Fitting a nanobody to S-adenosylmethionine decarboxylase

How does a binder cover a patch of oily side chains when acids and amides sit right beside them? Burying hydrocarbon is generally favorable, but a polar group shut away from water needs a new partner. That is the problem posed by this largely helical site on the S-adenosylmethionine decarboxylase proenzyme of an unclassified Paenibacillus.

Target sequence: MQYSTFGRHTVVDVWGVDSSFLDNVDFLQLIMVNAAEKSSATVLSVIHKKFIPSGCSILVLLSESHLSIHTYPEEDFAAIDCYTCGKRVDPKIAIDYLVDILKPQKMYTKTLVRGSNEIVVLD

Starting nanobody: QVQLQESGGGLVQPGGSLRLSCAASGSIFSRSTLGWYRQDPGKGRELVALISTDRKTFYAGSVKGRFTISRDNAKNTVYLEMSSLKPEDTAVYYCNALHISESGIANQFWGQGTQVTVSS

This is the structural model for those sequences.
Amino acid sequence: MQYSTFGRHTVVDVWGVDSSFLDNVDFLQLIMVNAAEKSSATVLSVIHKKFIPSGCSILVLLSESHLSIHTYPEEDFAAIDCYTCGKRVDPKIAIDYLVDILKPQKMYTKTLVRGSNEIVVLD
Amino acid sequence: QVQLQESGGGLVQPGGSLRLSCAASGSIFSRSTLGWYRQDPGKGRELVALISTDRKTFYAGSVKGRFTISRDNAKNTVYLEMSSLKPEDTAVYYCNALHISESGIANQFWGQGTQVTVSS
């Protein structure tokens, strides 16, 4: 049964990522936009904050909700999440695109189903 | 609006070289991140190289050391110099531009593609 409020929220921690990727805002913005489009989401806007001495946060507003990344180049680590409403856009497609490019040594991921009787965790 | 037109593709022998060019129309070229992608039939587009507005570059591992991306903002043109070409480099190559406005509006543009074939 599909609810009008149905959505999937995929979170992923990626470890052992090349720190030069994680400190490159232009690169990250491009692959984030491409990941969203690969999932058939529609990108509405992109905002970012670059931190001193390193790292950044990028938020991509989608018609279908959002895709975000927060990087810690000094730890070779990034936290990524993608939330999309409805069944047409699968956040895992966007996440898999990013993971394939970032080539982490290790990752941890969960997907949550939202907008029904309770929040359900899928592994 | 922005239009991108690739040129310079063709047939080349293994070990050979090609230079791809992508000419942009419109005023946003100097403020865009520019890239080259390639696509095998039936697969998604693979990022090959990019160059930022401040000329920082990224290369896919499969092409690093063999390909060079550069930009000429005065000519509104991005280049991909390809050397030591291998049959695995055979693909349609696409030019790409990403412009994010100060308000965060993302505009992404693609060329129509140019075929590169590496075979003996």
């Amino acid at each position: 049964m599909q609810y009008s409020t149905f959505g999937r929220h995929t979170v992923v921690d990626v470890w052992g990522v090349d720190s030069s990727f994680l400190d490159n805002v232009d690169f990250l913005q491009l692959i984030m936009v491409n990941a969203a489009e690969k999932s058939s989401a529609t990108v509405l806007s992109v905002i970012h904050k670059k931190f001193i001495p390193s790292g950044c946060s990028i938020l991509v507003l989608l018609s279908e909700s959002h895709l975000s990344i927060h990087t810690y180049p000094e730890e070779d680590f990034a936290a990524i999440d993608c939330y999309t409403c409805g069944k047409r856009v699968d956040p895992k497609i966007a996440i898999d695109y990013l993971v394939d490019i970032l080539k982490p040594q290790k990752m941890y991921t969960k997907t949550l189903v939202r907008g029904s009787n309770e929040i359900v965790v899928l592994d | 609006q922005v239009q991108l037109q690739e040129s310079g593709g063709g047939l080349v022998q293994p070990g050979g070289s090609l230079r791809l060019s992508c000419a942009a129309s419109g005023s946003i070229f100097s403020r865009s991140t520019l890239g080259w992608y390639r696509q095998d039939p039936g697969k998604g587009r693979e990022l090959v190289a990019l160059i930022s507005t401040d000329r920082k570059t990224f290369y896919a591992g499969s092409v690093k050391g063999r390909f060079t991306i550069s930009r000429d903002n005065a000519k509104n043109t991005v280049y991909l110099e390809m050397s030591s070409l291998k049959p695995e480099d055979t693909a349609v190559y696409y030019c790409n531009a990403l412009h994010i406005s100060e308000s965060g509006i993302a505009n992404q543009f693609w060329g129509q593609g140019t075929q590169v074939t590496v075979s003996s």

Residues are numbered sequentially along each chain, without an antibody numbering scheme. All structures and binding changes here are computed, and none is measured in the lab.

At the start, the nanobody's framework L47 and CDR2 residues L50 and F58 gather around the target's F27, while its CDR3 reaches across the target's helix to a strand at V46. Its framework Y37 hydrogen bonds to the target's N34, and its D54 lies near the like-charged target D26. Every substitution is in the nanobody, and each variant is compared with the working design, the best so far, which is initially the starting sequence.

What happens with S52→H/Q108→Y? Predicted binding is much weaker. S52 in CDR2 rests against the target's D26, and Q108 in CDR3 hydrogen bonds to the target's N34 and E37. Rings may fit poorly where these more compact polar groups sit, but the variant has no reliable docked structure to show which matters.

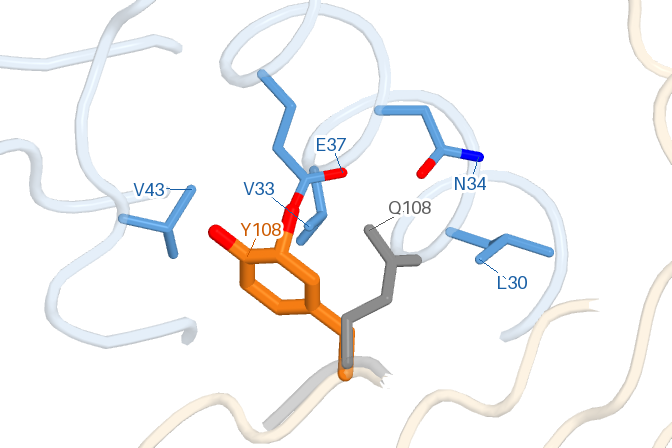
Q108→Y near target N34 and E37, with the old side chain gray, the new one orange and target residues blue, as in all the close-ups. Each close-up shows one of several predicted models, with close polar atoms joined by dashes; the discussion ignores those that don't recur across predictions.

How does T33→R/L98→A fare? It comes out far behind in the prediction, with no dependable placement on the target. T33 in CDR1 only grazes the target's D26, while L98 in CDR3 lies against the target's L30 and V33. Arginine adds bulk and charge, and alanine removes hydrocarbon; their effects cannot be separated here.

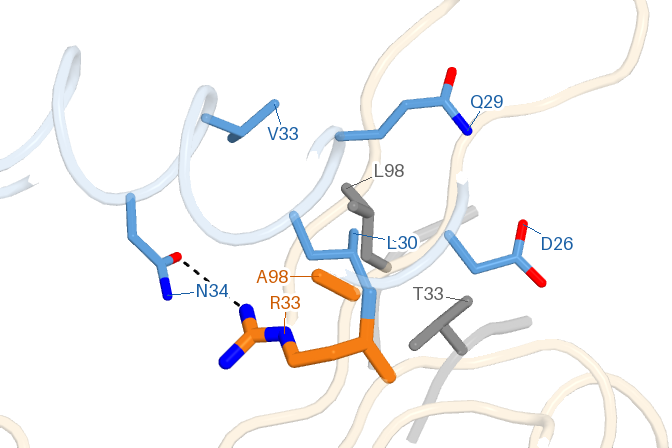
T33→R/L98→A with target D26, Q29, L30, V33 and N34.

What about L98→M/I100→N, both in CDR3? The pair is predicted to impair binding severely. Methionine keeps position 98 nonpolar, but asparagine puts an amide where I100 presses against the target's Q29 and V46. Losing that hydrophobic cover is a plausible cost, though the new contacts are uncertain.

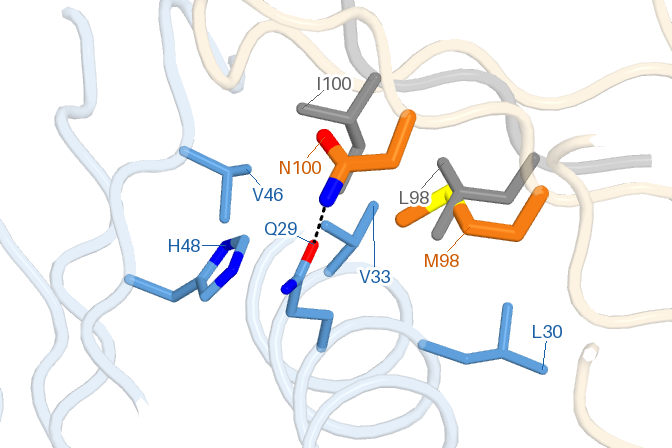
L98→M/I100→N among target Q29, L30, V33 and V46.

Does T53→D/I100→N change the picture? Predicted binding is again far weaker, and the complex is not modelled with confidence. T53 in CDR2 just brushes the target's D26, so aspartate could bring like charges together. The repeated loss of I100 adds to the suspicion about that position without isolating it.

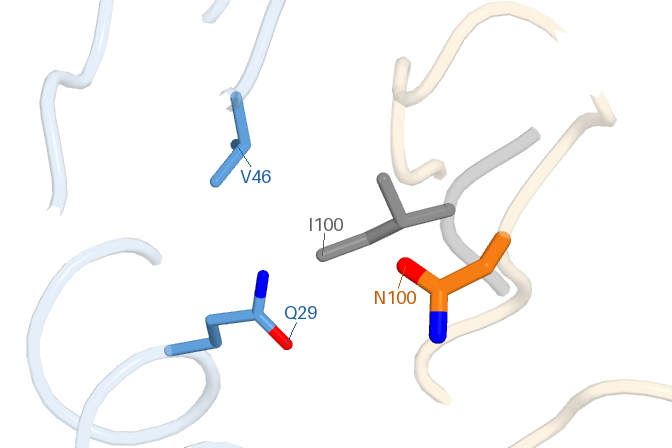
I100→N beside target Q29 and V46, with the variant laid onto the earlier design's pose.

What does T53→I/L98→Y do? This variant falls well behind in the prediction and finds no convincing pose. Isoleucine removes a hydroxyl near the target's D26, and tyrosine brings a large ring to the spot where leucine meets the target's L30 and V33. Crowding against the helix is one possible explanation.

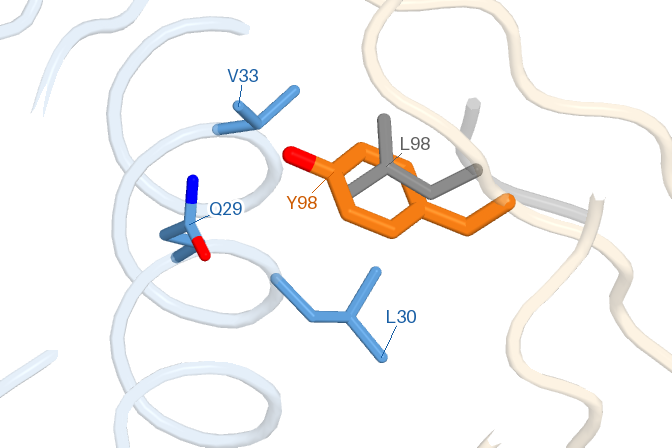
L98→Y beside target Q29, L30 and V33.

And T53→R/L98→N? Predicted binding drops sharply. Arginine could in principle pair with the target's D26, but asparagine offers a polar group to the oily L30 and V33 on the same helix. Without a trustworthy structure, neither effect can be confirmed.

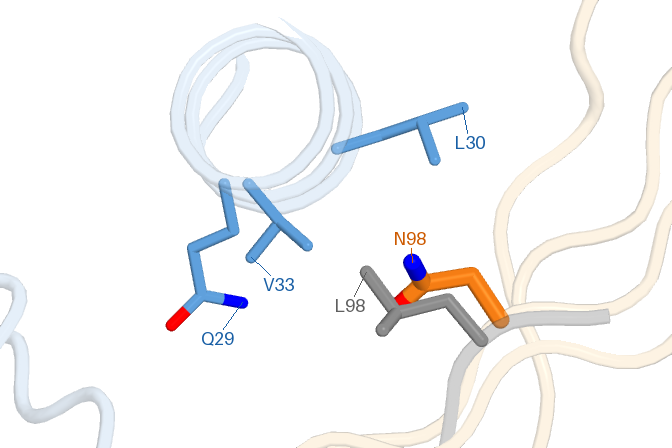
L98→N next to target Q29, L30 and V33.

Where does S52→H/I100→Q land? It lands far behind the working design in the prediction, with its position unresolved. Histidine again enlarges the residue beside the target's D26, and glutamine replaces the branched hydrocarbon facing the target's Q29 and V46. Either could be responsible.

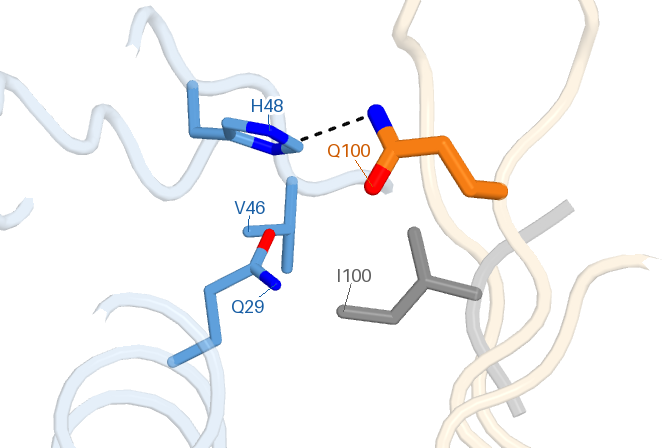
I100→Q near target Q29, V46 and H48.

How about I100→H/Q108→K? These substitutions are predicted to weaken binding greatly, and no firm pose emerges. Lysine might suit the target's E37, but unlike glutamine its side chain cannot accept a hydrogen bond. Histidine is also another polar replacement for the isoleucine against the target's V46.

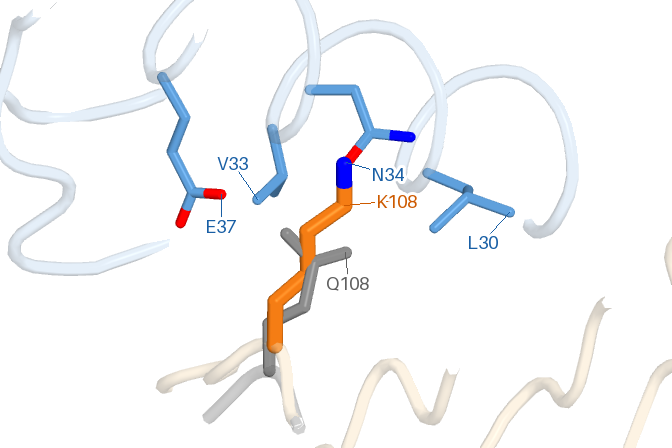
Q108→K near target N34 and E37, with the variant laid onto the earlier design's pose.

What follows from L50→D/K56→Y in CDR2? Predicted binding is much weaker, with no credible docking. K56 has no lasting contact to lose, whereas L50 sits on the target's F27. Putting a carboxylate against that ring seems the likelier problem, since burying a charge is costly.

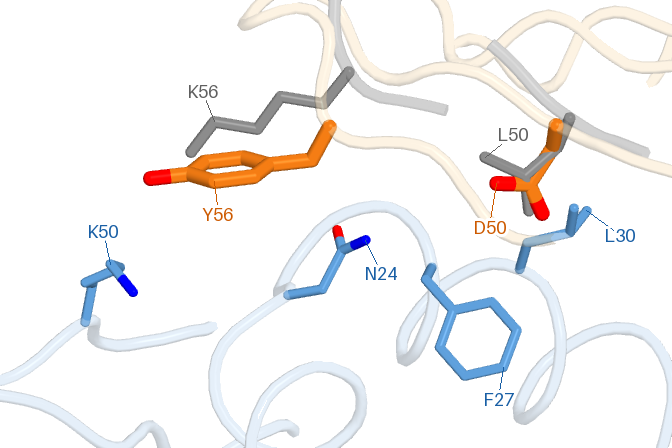
L50→D/K56→Y with target N24, F27, L30 and K50.

What is the effect of K56→N/L98→A? Predicted binding is stronger, and this becomes the working design. N56 lightly touches the target's N24, and A98 stays against the target's L30 while giving up V33. The nanobody's A106 now meets that valine and its F58 reaches the target's I101, although S52 loosens from the target's D26.

A smaller residue at 98 may let the surfaces settle differently, but the credit belongs to the pair. L98→A also appears in the much poorer variant with T33→R, so its companion substitution evidently matters.

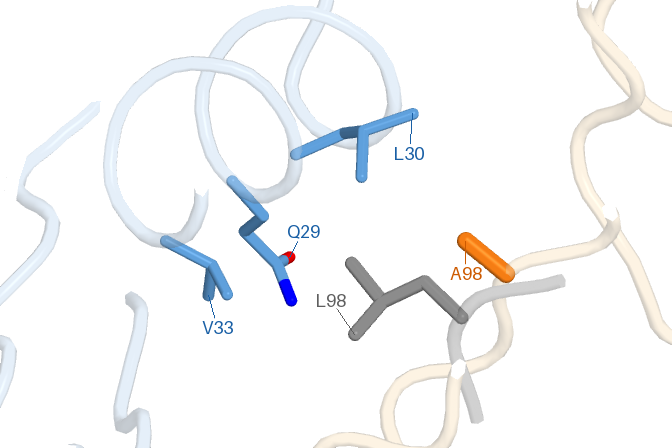
L98→A facing target Q29, L30 and V33.

How does the new working design take L50→I/G104→I? The variant comes out far behind in the prediction. I50 meets the target's F27 and L30 just as leucine does, but in CDR3 the backbone hydrogen bond from position 104 to the target's V46 disappears, and A98 leaves the target's L30. New contacts, including a backbone hydrogen bond between the nanobody's E102 and the target's S45, do not compensate. The pattern suggests a displaced CDR3.

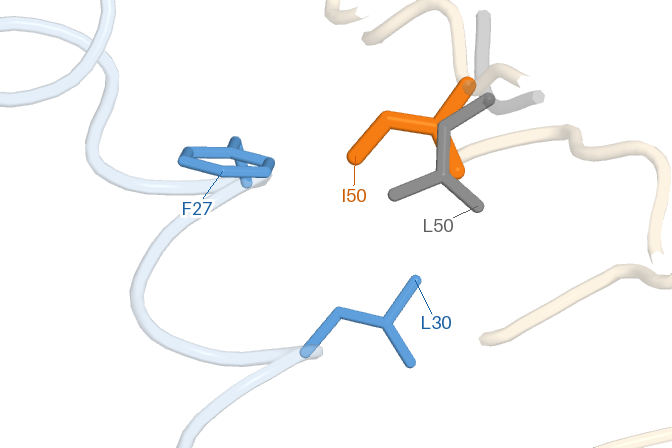
L50→I against target F27 and L30.

What comes of T53→R/Q108→Y? Binding is predicted to be far weaker, and the model cannot place the nanobody reliably. In the working design T53 has no steady contact, while Q108 hydrogen bonds to the target's N34. Losing that amide may be the cost, but both substitutions have appeared in poor variants before, and neither is tested alone.

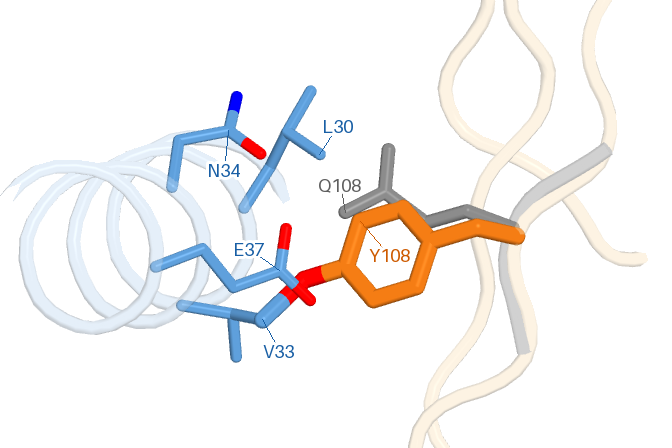
Q108→Y beside target L30, V33, N34 and E37.

What about T53→K/F58→Y? This pair is predicted to improve binding and is carried forward. Y58 keeps phenylalanine's contacts with the target's F21, F27 and I101 while adding a hydroxyl. K53 only skims the target's D26, though it brings an opposite charge nearby. That attraction may help, but the nearly unchanged contacts do not explain the gain.

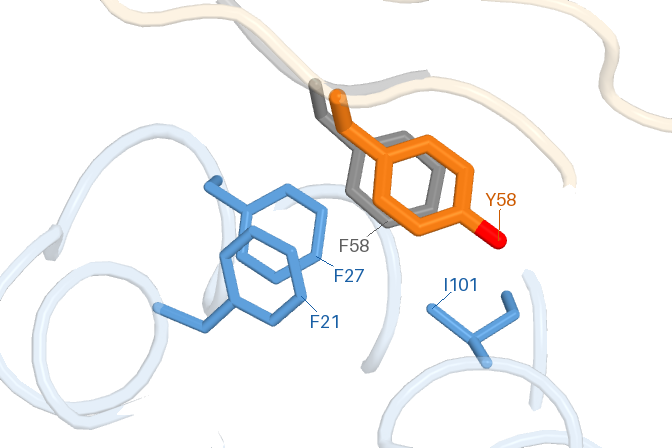
F58→Y among target F21, F27 and I101.

How does Y58→D/G104→S turn out? Predicted binding is much weaker, with no well-defined complex. Aspartate replaces the ring covering the target's F21, F27 and I101 with a small charged group, probably a poor match for that oily patch. Serine may also disturb the backbone pairing with the target's V46.

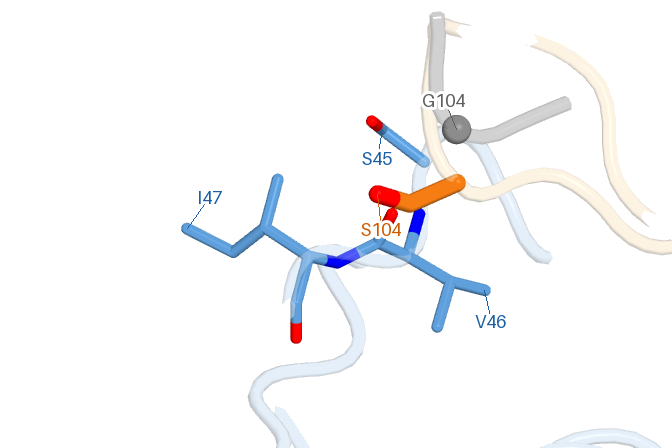
G104→S near target S45, V46 and I47, with the variant laid onto the earlier design's pose.

What happens with N56→S/Y58→I? The variant comes out behind in the prediction. I58 still touches the target's F21 and F27 but no longer reaches I101. The nanobody's S56, T33 and S52 all come against the target's F27 without making up the difference. A broad ring may span this patch better than a branched chain does.

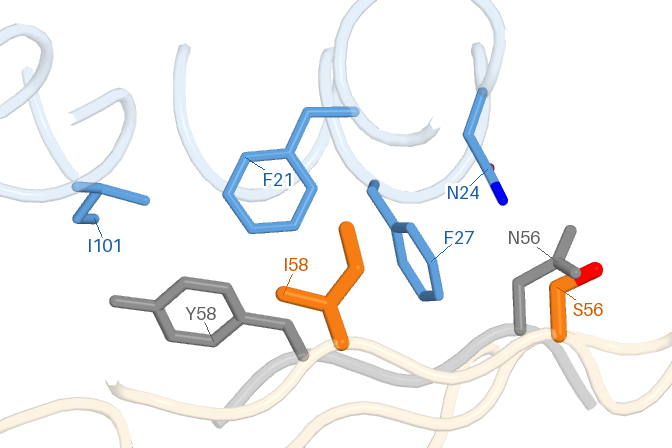
N56→S/Y58→I with target F21, N24, F27 and I101.

And N56→R/G104→I? Predicted binding is weaker. R56 lies along the target's N24 and hydrogen bonds to the backbone of its D23, but I104 again loses the bond to the target's V46. Both variants containing I104 share that loss, which suggests that isoleucine hinders the loop's pairing with the strand.

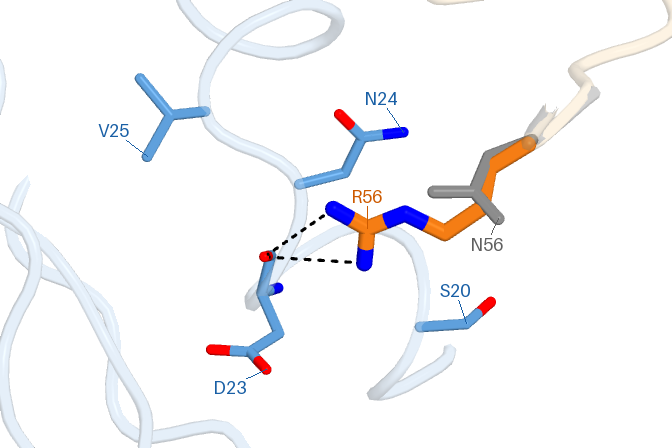
N56→R near target S20, D23, N24 and V25.

What does G104→K/I105→V in CDR3 do? Predicted binding is about the same, so the working design stands. K104 keeps the backbone hydrogen bond to the target's V46 and adds contact with the target's I47. V105, like isoleucine, makes only glancing contact with the target's L44. Glycine thus seems dispensable at 104, provided the backbone can still pair.

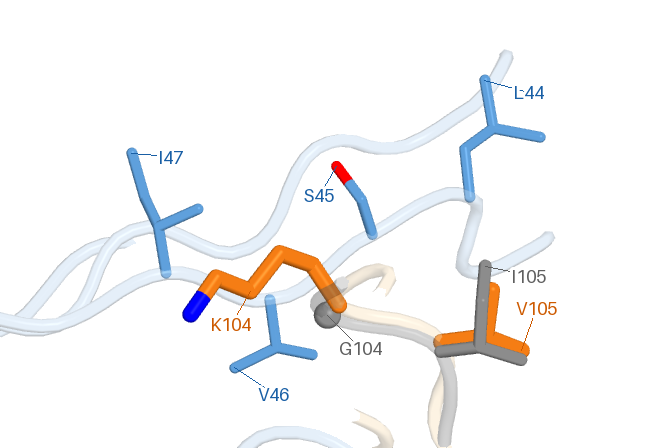
G104→K/I105→V along target L44, S45, V46 and I47.

How does T33→V/S52→N fare? It comes out ahead in the prediction and becomes the working design. The nanobody's T33 rests on the target's L30, and valine in its place also covers the target's D26 and F27. Swapping a hydroxyl for a methyl plausibly suits this mostly nonpolar spot. N52 lies against the target's F27, where serine only grazed D26, and N56 now joins it. Neither substitution can claim the gain alone.

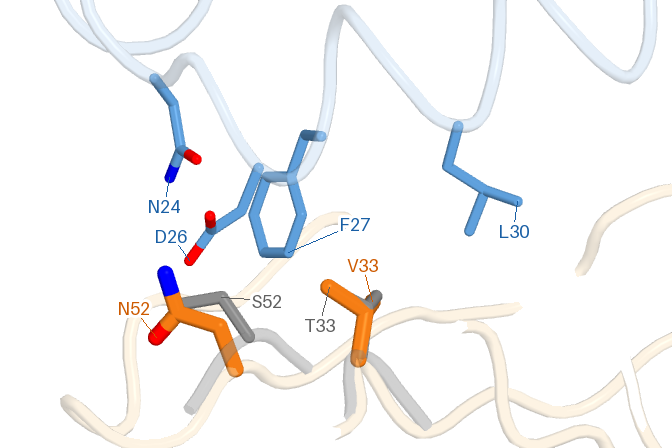
T33→V/S52→N with target N24, D26, F27 and L30.

That variant is the best overall. It carries T33→V/S52→N/T53→K/K56→N/F58→Y/L98→A, has a confidently modelled interface in which K53 forms a salt bridge with the target's D26, and is predicted to bind far more strongly than the starting nanobody.

Final nanobody: QVQLQESGGGLVQPGGSLRLSCAASGSIFSRSVLGWYRQDPGKGRELVALINKDRNTYYAGSVKGRFTISRDNAKNTVYLEMSSLKPEDTAVYYCNAAHISESGIANQFWGQGTQVTVSS

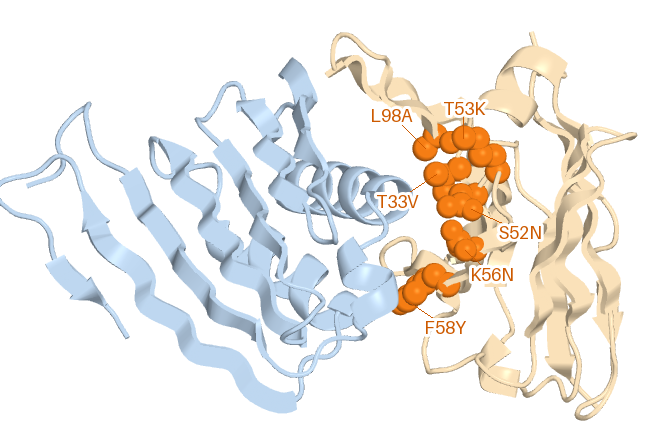
The whole final complex, with the target pale blue, the nanobody pale orange and side chains that differ from the start as orange spheres.

Taken together, the predictions favor close cover of the target's F27 and L30. On the nanobody, that means valine at 33, leucine at 50 and a small alanine at 98, with asparagines at 52 and 56 bordering the phenylalanine. An aromatic ring at 58 spans the target's F21, F27 and I101. Around this core, the favored design offers lysine at 53 to the target's D26, and Y37 and Q108 as hydrogen bond partners for the target's N34. Its CDR3 holds I100 against the target's Q29 and V46, rests A106 on the target's V33, and pairs the backbone at 104 with V46.

The predictions disfavor variants with acids at nanobody positions 50 or 58, polar replacements for I100, histidine at 52, tyrosine or lysine at 108, or isoleucine at 104. Because substitutions always come in pairs, each of these warnings is an inference. The broader pattern favors snug nonpolar contact on the helix, matched polar groups at its edges and an intact backbone bond to the strand.